# Antibody Fv replacements against a bacterial acyl carrier protein

The starting design is an antibody Fv modelled against a bacterial acyl carrier protein. Nothing is measured in the lab: all structures and outcomes are computed.

Target: MTRPVVTREDIFAVVKKNIATVIEGAEGLEVTETASMKDFGADSLEMVEVVSRSMKELRIKIPRTELSTVSNLKELVDIFEHFAAAA

Starting design: VH: QVQLQQSGAELVRPGTSVKMSCKAAGYTFTSYLIGWIKQRPGHGLEWIGDISPKRGRTNYNEKFKVKATLTADTSSVTAYMQLSSLTSEDSAIYYCTRVDDYGRDYWGQGTLVTVSA VL: DIVMTQSPSSLAMSVGQKVTLSCKSSQSLIYSYDGKSYLAWYQQKPGQSPKMLVYFATNRFSGVPDRFIGSGSGTDFTLTISSVQAEDLADYFCQQGLADPWTFGAGTKLELK

Co-folded model of the target and the binder:
Amino acid sequence: MTRPVVTREDIFAVVKKNIATVIEGAEGLEVTETASMKDFGADSLEMVEVVSRSMKELRIKIPRTELSTVSNLKELVDIFEHFAAAA
Amino acid sequence: QVQLQQSGAELVRPGTSVKMSCKAAGYTFTSYLIGWIKQRPGHGLEWIGDISPKRGRTNYNEKFKVKATLTADTSSVTAYMQLSSLTSEDSAIYYCTRVDDYGRDYWGQGTLVTVSA
Amino acid sequence: DIVMTQSPSSLAMSVGQKVTLSCKSSQSLIYSYDGKSYLAWYQQKPGQSPKMLVYFATNRFSGVPDRFIGSGSGTDFTLTISSVQAEDLADYFCQQGLADPWTFGAGTKLELK
Repeated sequence: MTRPVVTREDIFAVVKKNIATVIEGAEGLEVTETASMKDFGADSLEMVEVVSRSMKELRIKIPRTELSTVSNLKELVDIFEHFAAAA
Repeated sequence: QVQLQQSGAELVRPGTSVKMSCKAAGYTFTSYLIGWIKQRPGHGLEWIGDISPKRGRTNYNEKFKVKATLTADTSSVTAYMQLSSLTSEDSAIYYCTRVDDYGRDYWGQGTLVTVSA
Repeated sequence: DIVMTQSPSSLAMSVGQKVTLSCKSSQSLIYSYDGKSYLAWYQQKPGQSPKMLVYFATNRFSGVPDRFIGSGSGTDFTLTISSVQAEDLADYFCQQGLADPWTFGAGTKLELK
């Protein structure tokens, strides 16, 4: 039995959940792809934690340097999707 | 052997702009970020920003977001930094660096910028 | 911002002596995904650009002499030079690479007596 394919919807759902969990005050807010985590009041360490949890949960390994230049959630999800397909 | 060769020293007037270059050799240019670091004599090191030559995307230190513009040209294997609206506070040595998960493993020789009235 | 504090600010030593340099971060540098401390040490000799000595707190970079030993994890880090040589006259900087903005310590200046 091969592993299930991770869809873009799966990735976005995991990232949204971790935003709500990690970032104070983000629970219940609408999260769109054009948003950045800074729009929800995240500091840099909170943003790192959201990504770390999401990588663990999705079992997607992304080099730290690939994440350095991400400015919004669309770009973050795009990178997750790319590395999910390369796996 | 990884090499980052920076352009020569600049003597410029306040209020002008300067653009410096960082030519890479000895590795796959698109596999690493290029970062830029400011060092004033007797002061510490400040991170300006990083650029992904692969994606053309940048990540700036907020302090430098208006001051600095980073670009990269994969065909010439060269990264660039432009500093705008120069003041005496911009007089410094500027380094380009190759960036990996490890940190900044290779550094250029530095470009001295002197802003003088 | 993660504040990087280095001590001492300067230090004078004789050839052959053991040197221990301190770097402390205001927050843990452990990336929870991989468990590594994102801390690097750099050496800058007079008139030269910095060169990497140590990455991930403890790993010696290629070509760096065995006398340079990085240790520590989380928030407390040291760089040890087991037997200082004349060519070790330099400034030594630590940098965190975990979170924006990427910050450096103010450095430790190592001088020979």

Binder residues are marked HC (heavy chain) or LC (light chain) and numbered sequentially along each chain; unmarked residues are the target's. The LC loops lie along the helix from Ser44 to Lys56 and reach Arg64, while the HC loops meet Arg64 to Thr69 and Glu75. Each mutant is built on the running best, initially this design, and its replacements carry forward only if it improves on it.

## LC S32E and LC D100Q

LC Ser32 hydrogen-bonds to Glu49, Ser52 and, through its backbone, Lys56; the LC Asp100 backbone bonds to Ser44. For this binder, the pair is predicted to hinder binding. No reliable pose emerges, but a glutamate beside Glu49 may be repelled.

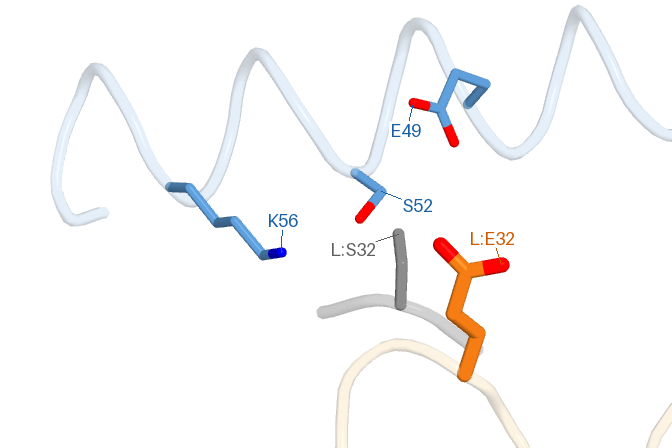
LC S32E beside target Glu49, Ser52 and Lys56, with the old side chain gray, the new one orange and the target's residues blue. These views use one predicted model apiece and draw its polar contacts as dashes; the text counts only contacts that most of the models share.

## HC R57K and LC Y33G

HC Arg57 forms a salt bridge with Glu75. LC Tyr33 lies against Ser52, Met55, Lys56 and Lys61, its backbone bonded to Ser52. With both replacements in place, the modelled binder appears to underperform the running best. Its placement is uncertain; glycine probably leaves the ring's patch uncovered.

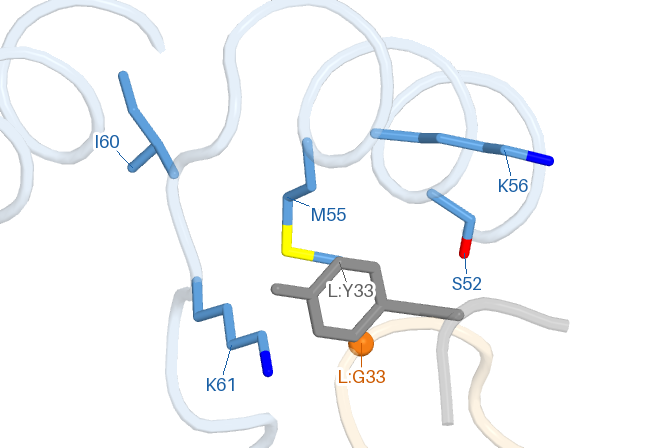
LC Y33G with target Ser52, Met55, Lys56, Ile60 and Lys61.

## HC S52E, HC R55K and LC Y33H

HC Ser52 grazes Thr69, HC Arg55 bonds to Glu66 and Thr69, and LC Tyr33 covers the Met55 patch. The mutant's predicted engagement with the target likely fades, and it has no settled pose. Lysine offers fewer hydrogen bonds than arginine, and histidine a smaller ring than tyrosine; either could contribute.

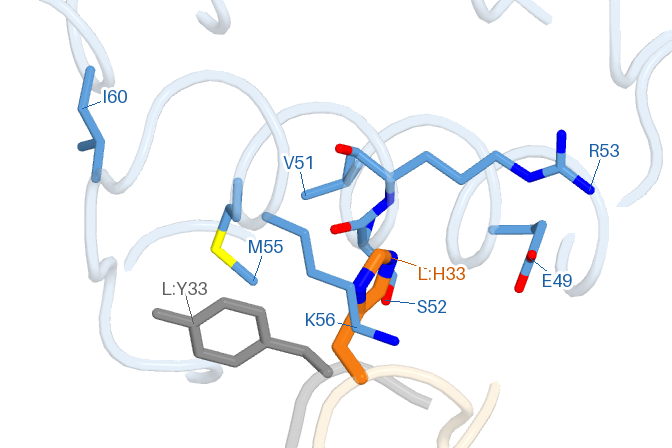
LC Y33H, laid onto the earlier pose, near target Ser52, Met55 and Lys56.

## LC Q27N, LC Y33R and LC D100I

LC Gln27 rests on Leu45, LC Tyr33 reaches Lys56 and Lys61, and LC Asp100 bonds to Ser44. Predicted affinity is lower than the running best's. The new contacts are unresolved, though arginine may sit poorly near two lysines.

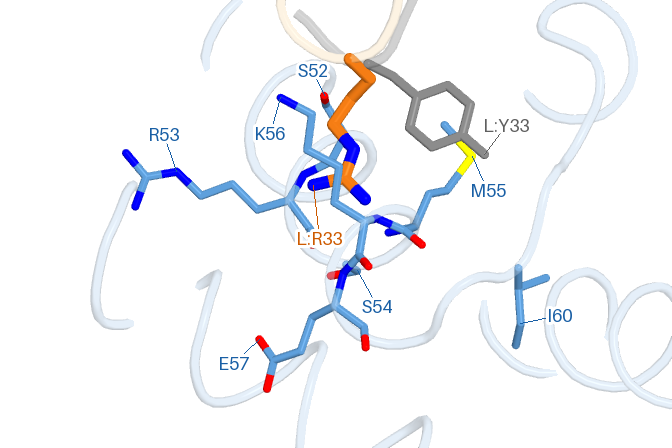
LC Y33R, laid onto the earlier pose, near target Arg53, Met55 and Lys56.

## HC S52N and LC W102Y

HC Ser52 brushes Thr69, and LC Trp102 brushes Arg64 and Ser68. The pair is expected to weaken affinity. No dependable pose results, and such marginal contacts do not explain the loss.

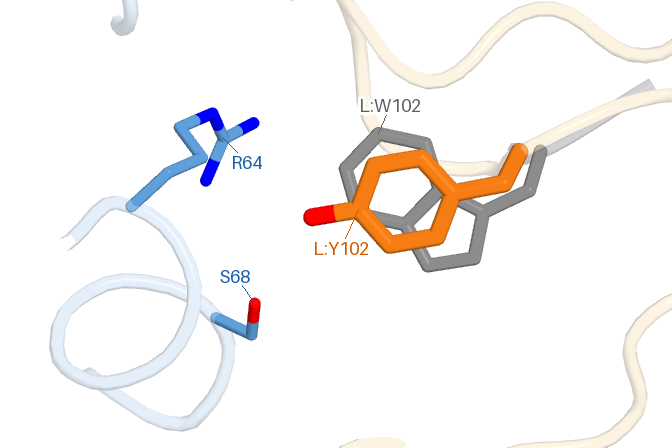
LC W102Y, laid onto the earlier pose, with target Arg64 and Ser68.

## HC R57S and HC V99F

HC Arg57 pairs with Glu75, while HC Val99 only skims Thr65. Modelled with the target, this mutant is seemingly a weaker binder, with no clear placement. Serine cannot form the salt bridge and phenylalanine may crowd its loop, but the effects cannot be separated.

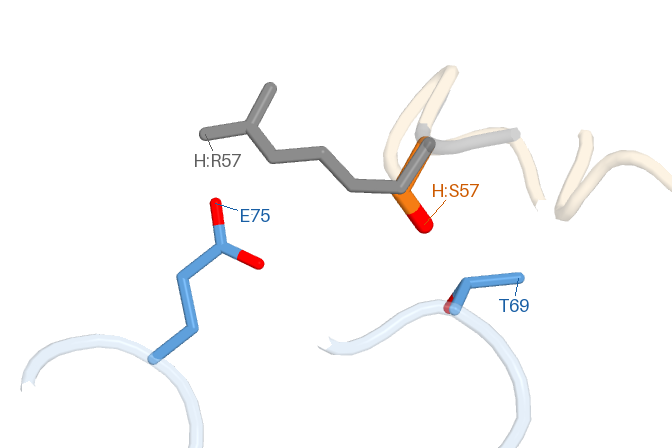
HC R57S, laid onto the earlier pose, with target Thr69 and Glu75.

## HC N59Q and LC D100P

HC Asn59 bonds to the Ser68 backbone and touches Ser68 and Thr69; the LC Asp100 backbone bonds to Ser44. These replacements are predicted to help binding greatly, and the mutant becomes the running best.

HC Gln59 makes the same contacts as before. LC Pro100 keeps its backbone bond and also nestles against Ser44. LC Gly97 gains a backbone bond to Arg64, LC Leu98 meets Leu45 and HC Arg57 leans on Glu75, although HC Arg55 loses hydrogen bonds to Glu66 and Thr69. Proline may stiffen the loop in a fitting shape, but it is not tested alone.

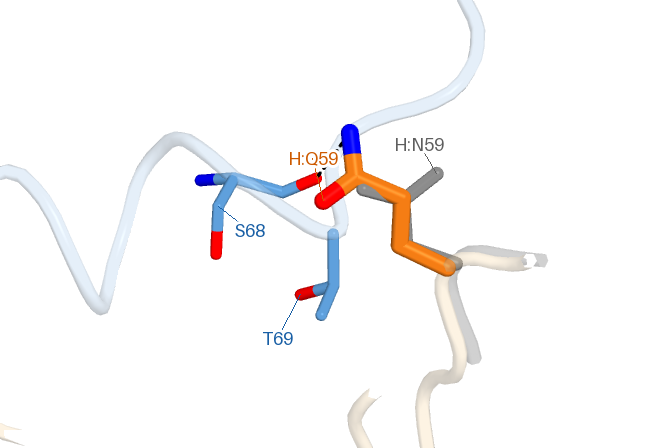
HC N59Q with target Ser68 and Thr69.

## HC L33I and LC A99R

HC Leu33 rests on Thr65, and LC Ala99 on Ser44 and Leu45. With these in place, the modelled binder appears to fall far short of the running best. No firm pose is found. Arginine may be too large for alanine's niche, and isoleucine's branching may fit Thr65 less well.

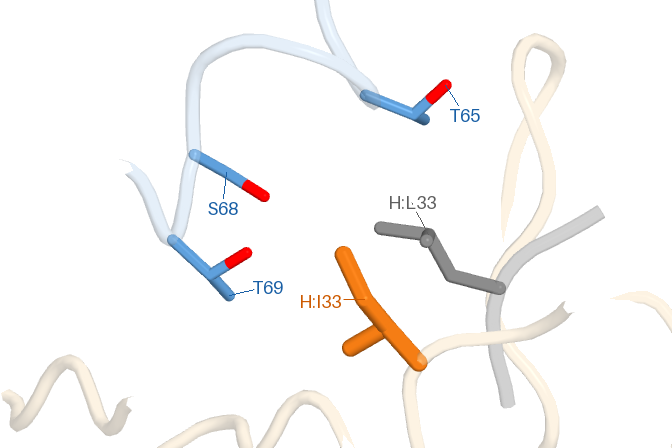
HC L33I with target Thr65, Ser68 and Thr69.

## HC L33F, LC Y33A and LC Y38S

HC Leu33 contacts Thr65, LC Tyr33 covers Met55, Lys56 and Lys61, and LC Tyr38 lies against Arg64. Predicted engagement fades sharply, leaving the pose undetermined. Removing two rings probably strips away much of the LC's contact surface.

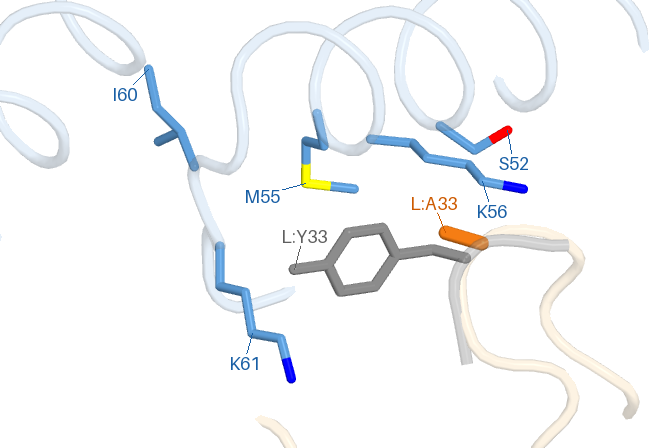
LC Y33A with target Ser52, Met55, Lys56, Ile60 and Lys61.

## HC D100V, LC A99S and LC P100Y

HC Asp100 grazes Thr65. LC Ala99 and LC Pro100 both touch Ser44, the alanine also reaching Leu45. Computed affinity is much lower than the running best's, without a trustworthy pose. Losing proline may loosen the loop, and polar serine may suit Leu45 less than alanine does.

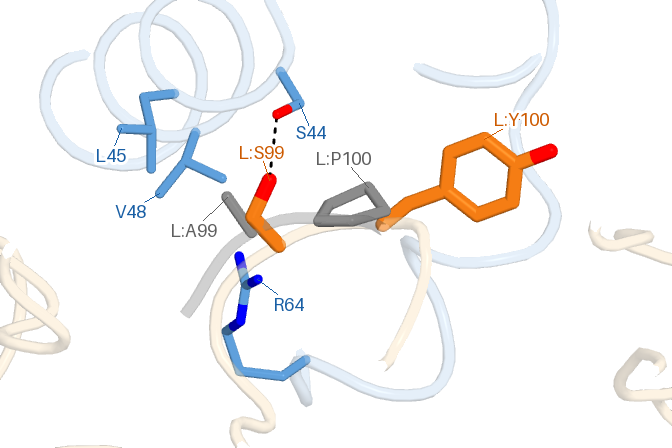
LC A99S and LC P100Y with target Ser44, Leu45, Val48 and Arg64.

## HC Q59N and LC Y31L

HC Gln59 holds Ser68 and Thr69, while LC Tyr31 sits against Val48, Met55 and Arg64. The pair is predicted to weaken affinity greatly.

HC Asn59 keeps the same contacts, but LC Leu31 only brushes Val48, Ser52 and Arg64. The LC Ser32 bond to Lys56 disappears, as does packing of LC Leu98 on Leu45 and HC Arg57 on Glu75. Leucine probably cannot fill the space of a flat ring.

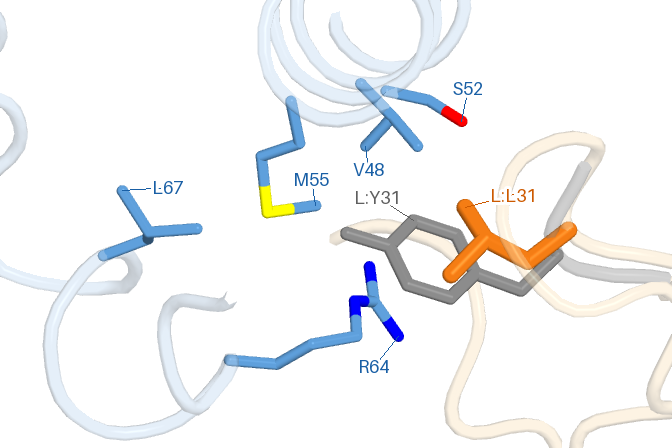
LC Y31L with target Val48, Ser52, Met55, Arg64 and Leu67.

## HC T58V, LC S32N and LC Y33F

HC Thr58 skims Thr69, LC Ser32 bonds to Glu49, Ser52 and Lys56, and LC Tyr33 covers the Met55 patch. In the modelled complex, this is seemingly a much weaker binder.

HC Val58 remains peripheral, LC Phe33 preserves the ring's contacts and adds packing on Ser52, and HC Arg55 regains its lost bonds. LC Asn32 keeps Glu49 and Lys56 but loses the bond to Ser52. That may matter, yet the contacts hardly explain so large a drop.

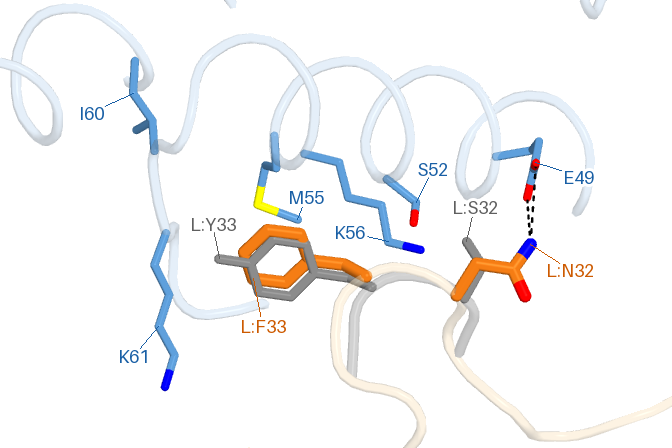
LC Y33F and LC S32N with target Glu49, Ser52, Met55 and Lys56.

## HC L33Q and LC Y31Q

HC Leu33 sits on Thr65, and LC Tyr31 on Val48, Met55 and Arg64. These replacements are expected to hinder binding severely. The pose is unresolved; flexible, polar glutamines likely substitute poorly for both packing side chains.

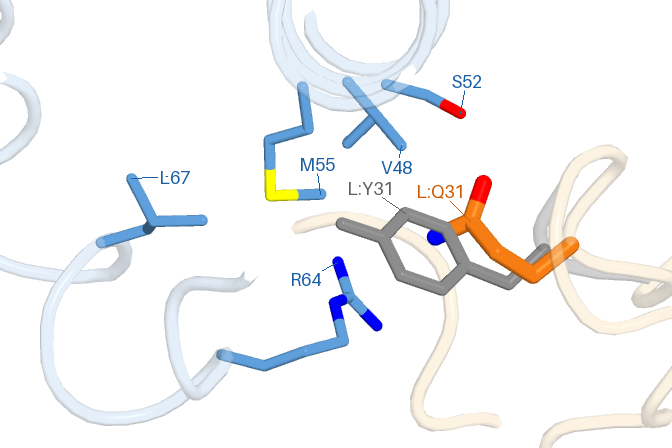
LC Y31Q, laid onto the earlier pose, near target Val48, Met55 and Arg64.

## HC Q59N, LC Y31F and LC G97F

HC Gln59 holds Ser68 and Thr69, LC Tyr31 contacts Val48, Met55 and Arg64, and the LC Gly97 backbone bonds to Arg64. With all three replaced, the binder is predicted to underperform the running best.

HC Asn59 and LC Phe97 retain those contacts, while LC Phe31 trades Met55 for Ser52. LC Leu98 gains Val48, but HC Asp101 loses a bond to Thr65 and HC Lys65 approaches the like-charged Lys38. The loss is milder than in the LC Y31L mutant, suggesting that a ring helps, though the accompanying changes differ.

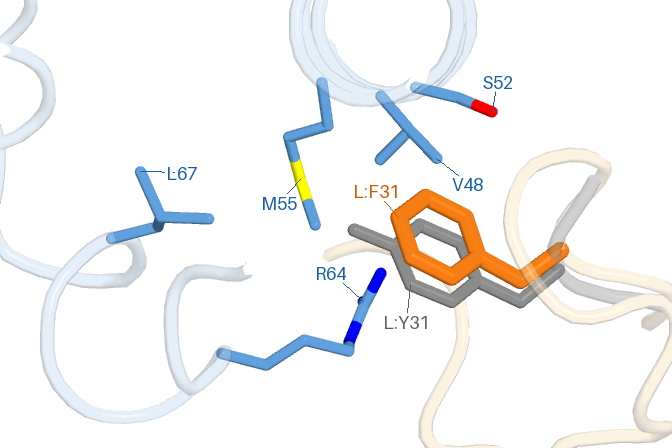
LC Y31F with target Val48, Ser52, Met55, Arg64 and Leu67.

## HC S31D, HC R57S and HC Q59N

HC Ser31 has no steady target contact, HC Arg57 leans on Thr69 and Glu75, and HC Gln59 holds Ser68 and Thr69. Predicted engagement likely intensifies, and this mutant becomes the running best.

HC Asp31 also makes no steady contact. HC Ser57 hydrogen-bonds to Thr69, and HC Asn59 keeps the Ser68 backbone bond and the Thr69 contact. Short polar side chains may fit this loop well. The earlier HC R57S mutant's loss could therefore reflect HC V99F or the absence of LC Pro100.

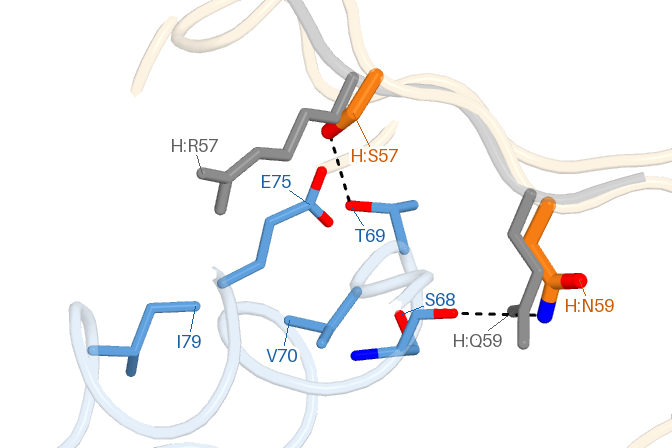
HC Q59N and HC R57S near target Ser68, Thr69 and Glu75.

## The best design overall

The last mutant is the best, with a confidently modelled interface and far better predicted binding than the start. It carries HC S31D, HC R57S and LC D100P.

Final design: VH: QVQLQQSGAELVRPGTSVKMSCKAAGYTFTDYLIGWIKQRPGHGLEWIGDISPKRGSTNYNEKFKVKATLTADTSSVTAYMQLSSLTSEDSAIYYCTRVDDYGRDYWGQGTLVTVSA VL: DIVMTQSPSSLAMSVGQKVTLSCKSSQSLIYSYDGKSYLAWYQQKPGQSPKMLVYFATNRFSGVPDRFIGSGSGTDFTLTISSVQAEDLADYFCQQGLAPPWTFGAGTKLELK

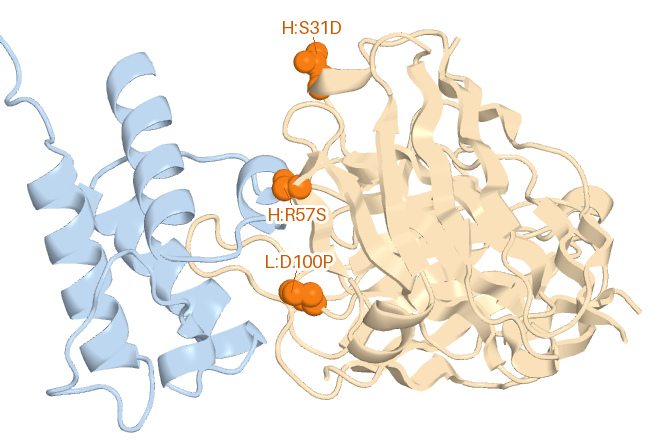
The final complex, target pale blue and binder pale orange, with side chains that differ from the start as orange spheres.

## What this target wants

Every mutant combines replacements, so single-position preferences are inferences. Along the helix, the predictions favor tyrosines at LC 31 and LC 33 covering Val48, Met55 and the nearby lysines, with LC Ser32 bonding to Glu49 and Ser52. Compact LC Ala99 and LC Pro100 suit Ser44 and Leu45. Arg64 is held by LC Tyr38, HC Asp101 and the backbones of LC Gly97 and LC Leu98.

On the HC side, they favor HC Leu33 against Thr65, positive HC Lys54 and HC Arg55 opposite Glu66, and short polar HC Ser57 and HC Asn59 at Ser68 and Thr69. The Glu75 salt bridge appears dispensable.

The predictions disfavor losing the LC tyrosine rings, placing an acid beside Glu49 or a positive charge beside Lys56, and putting bulky side chains against Ser44.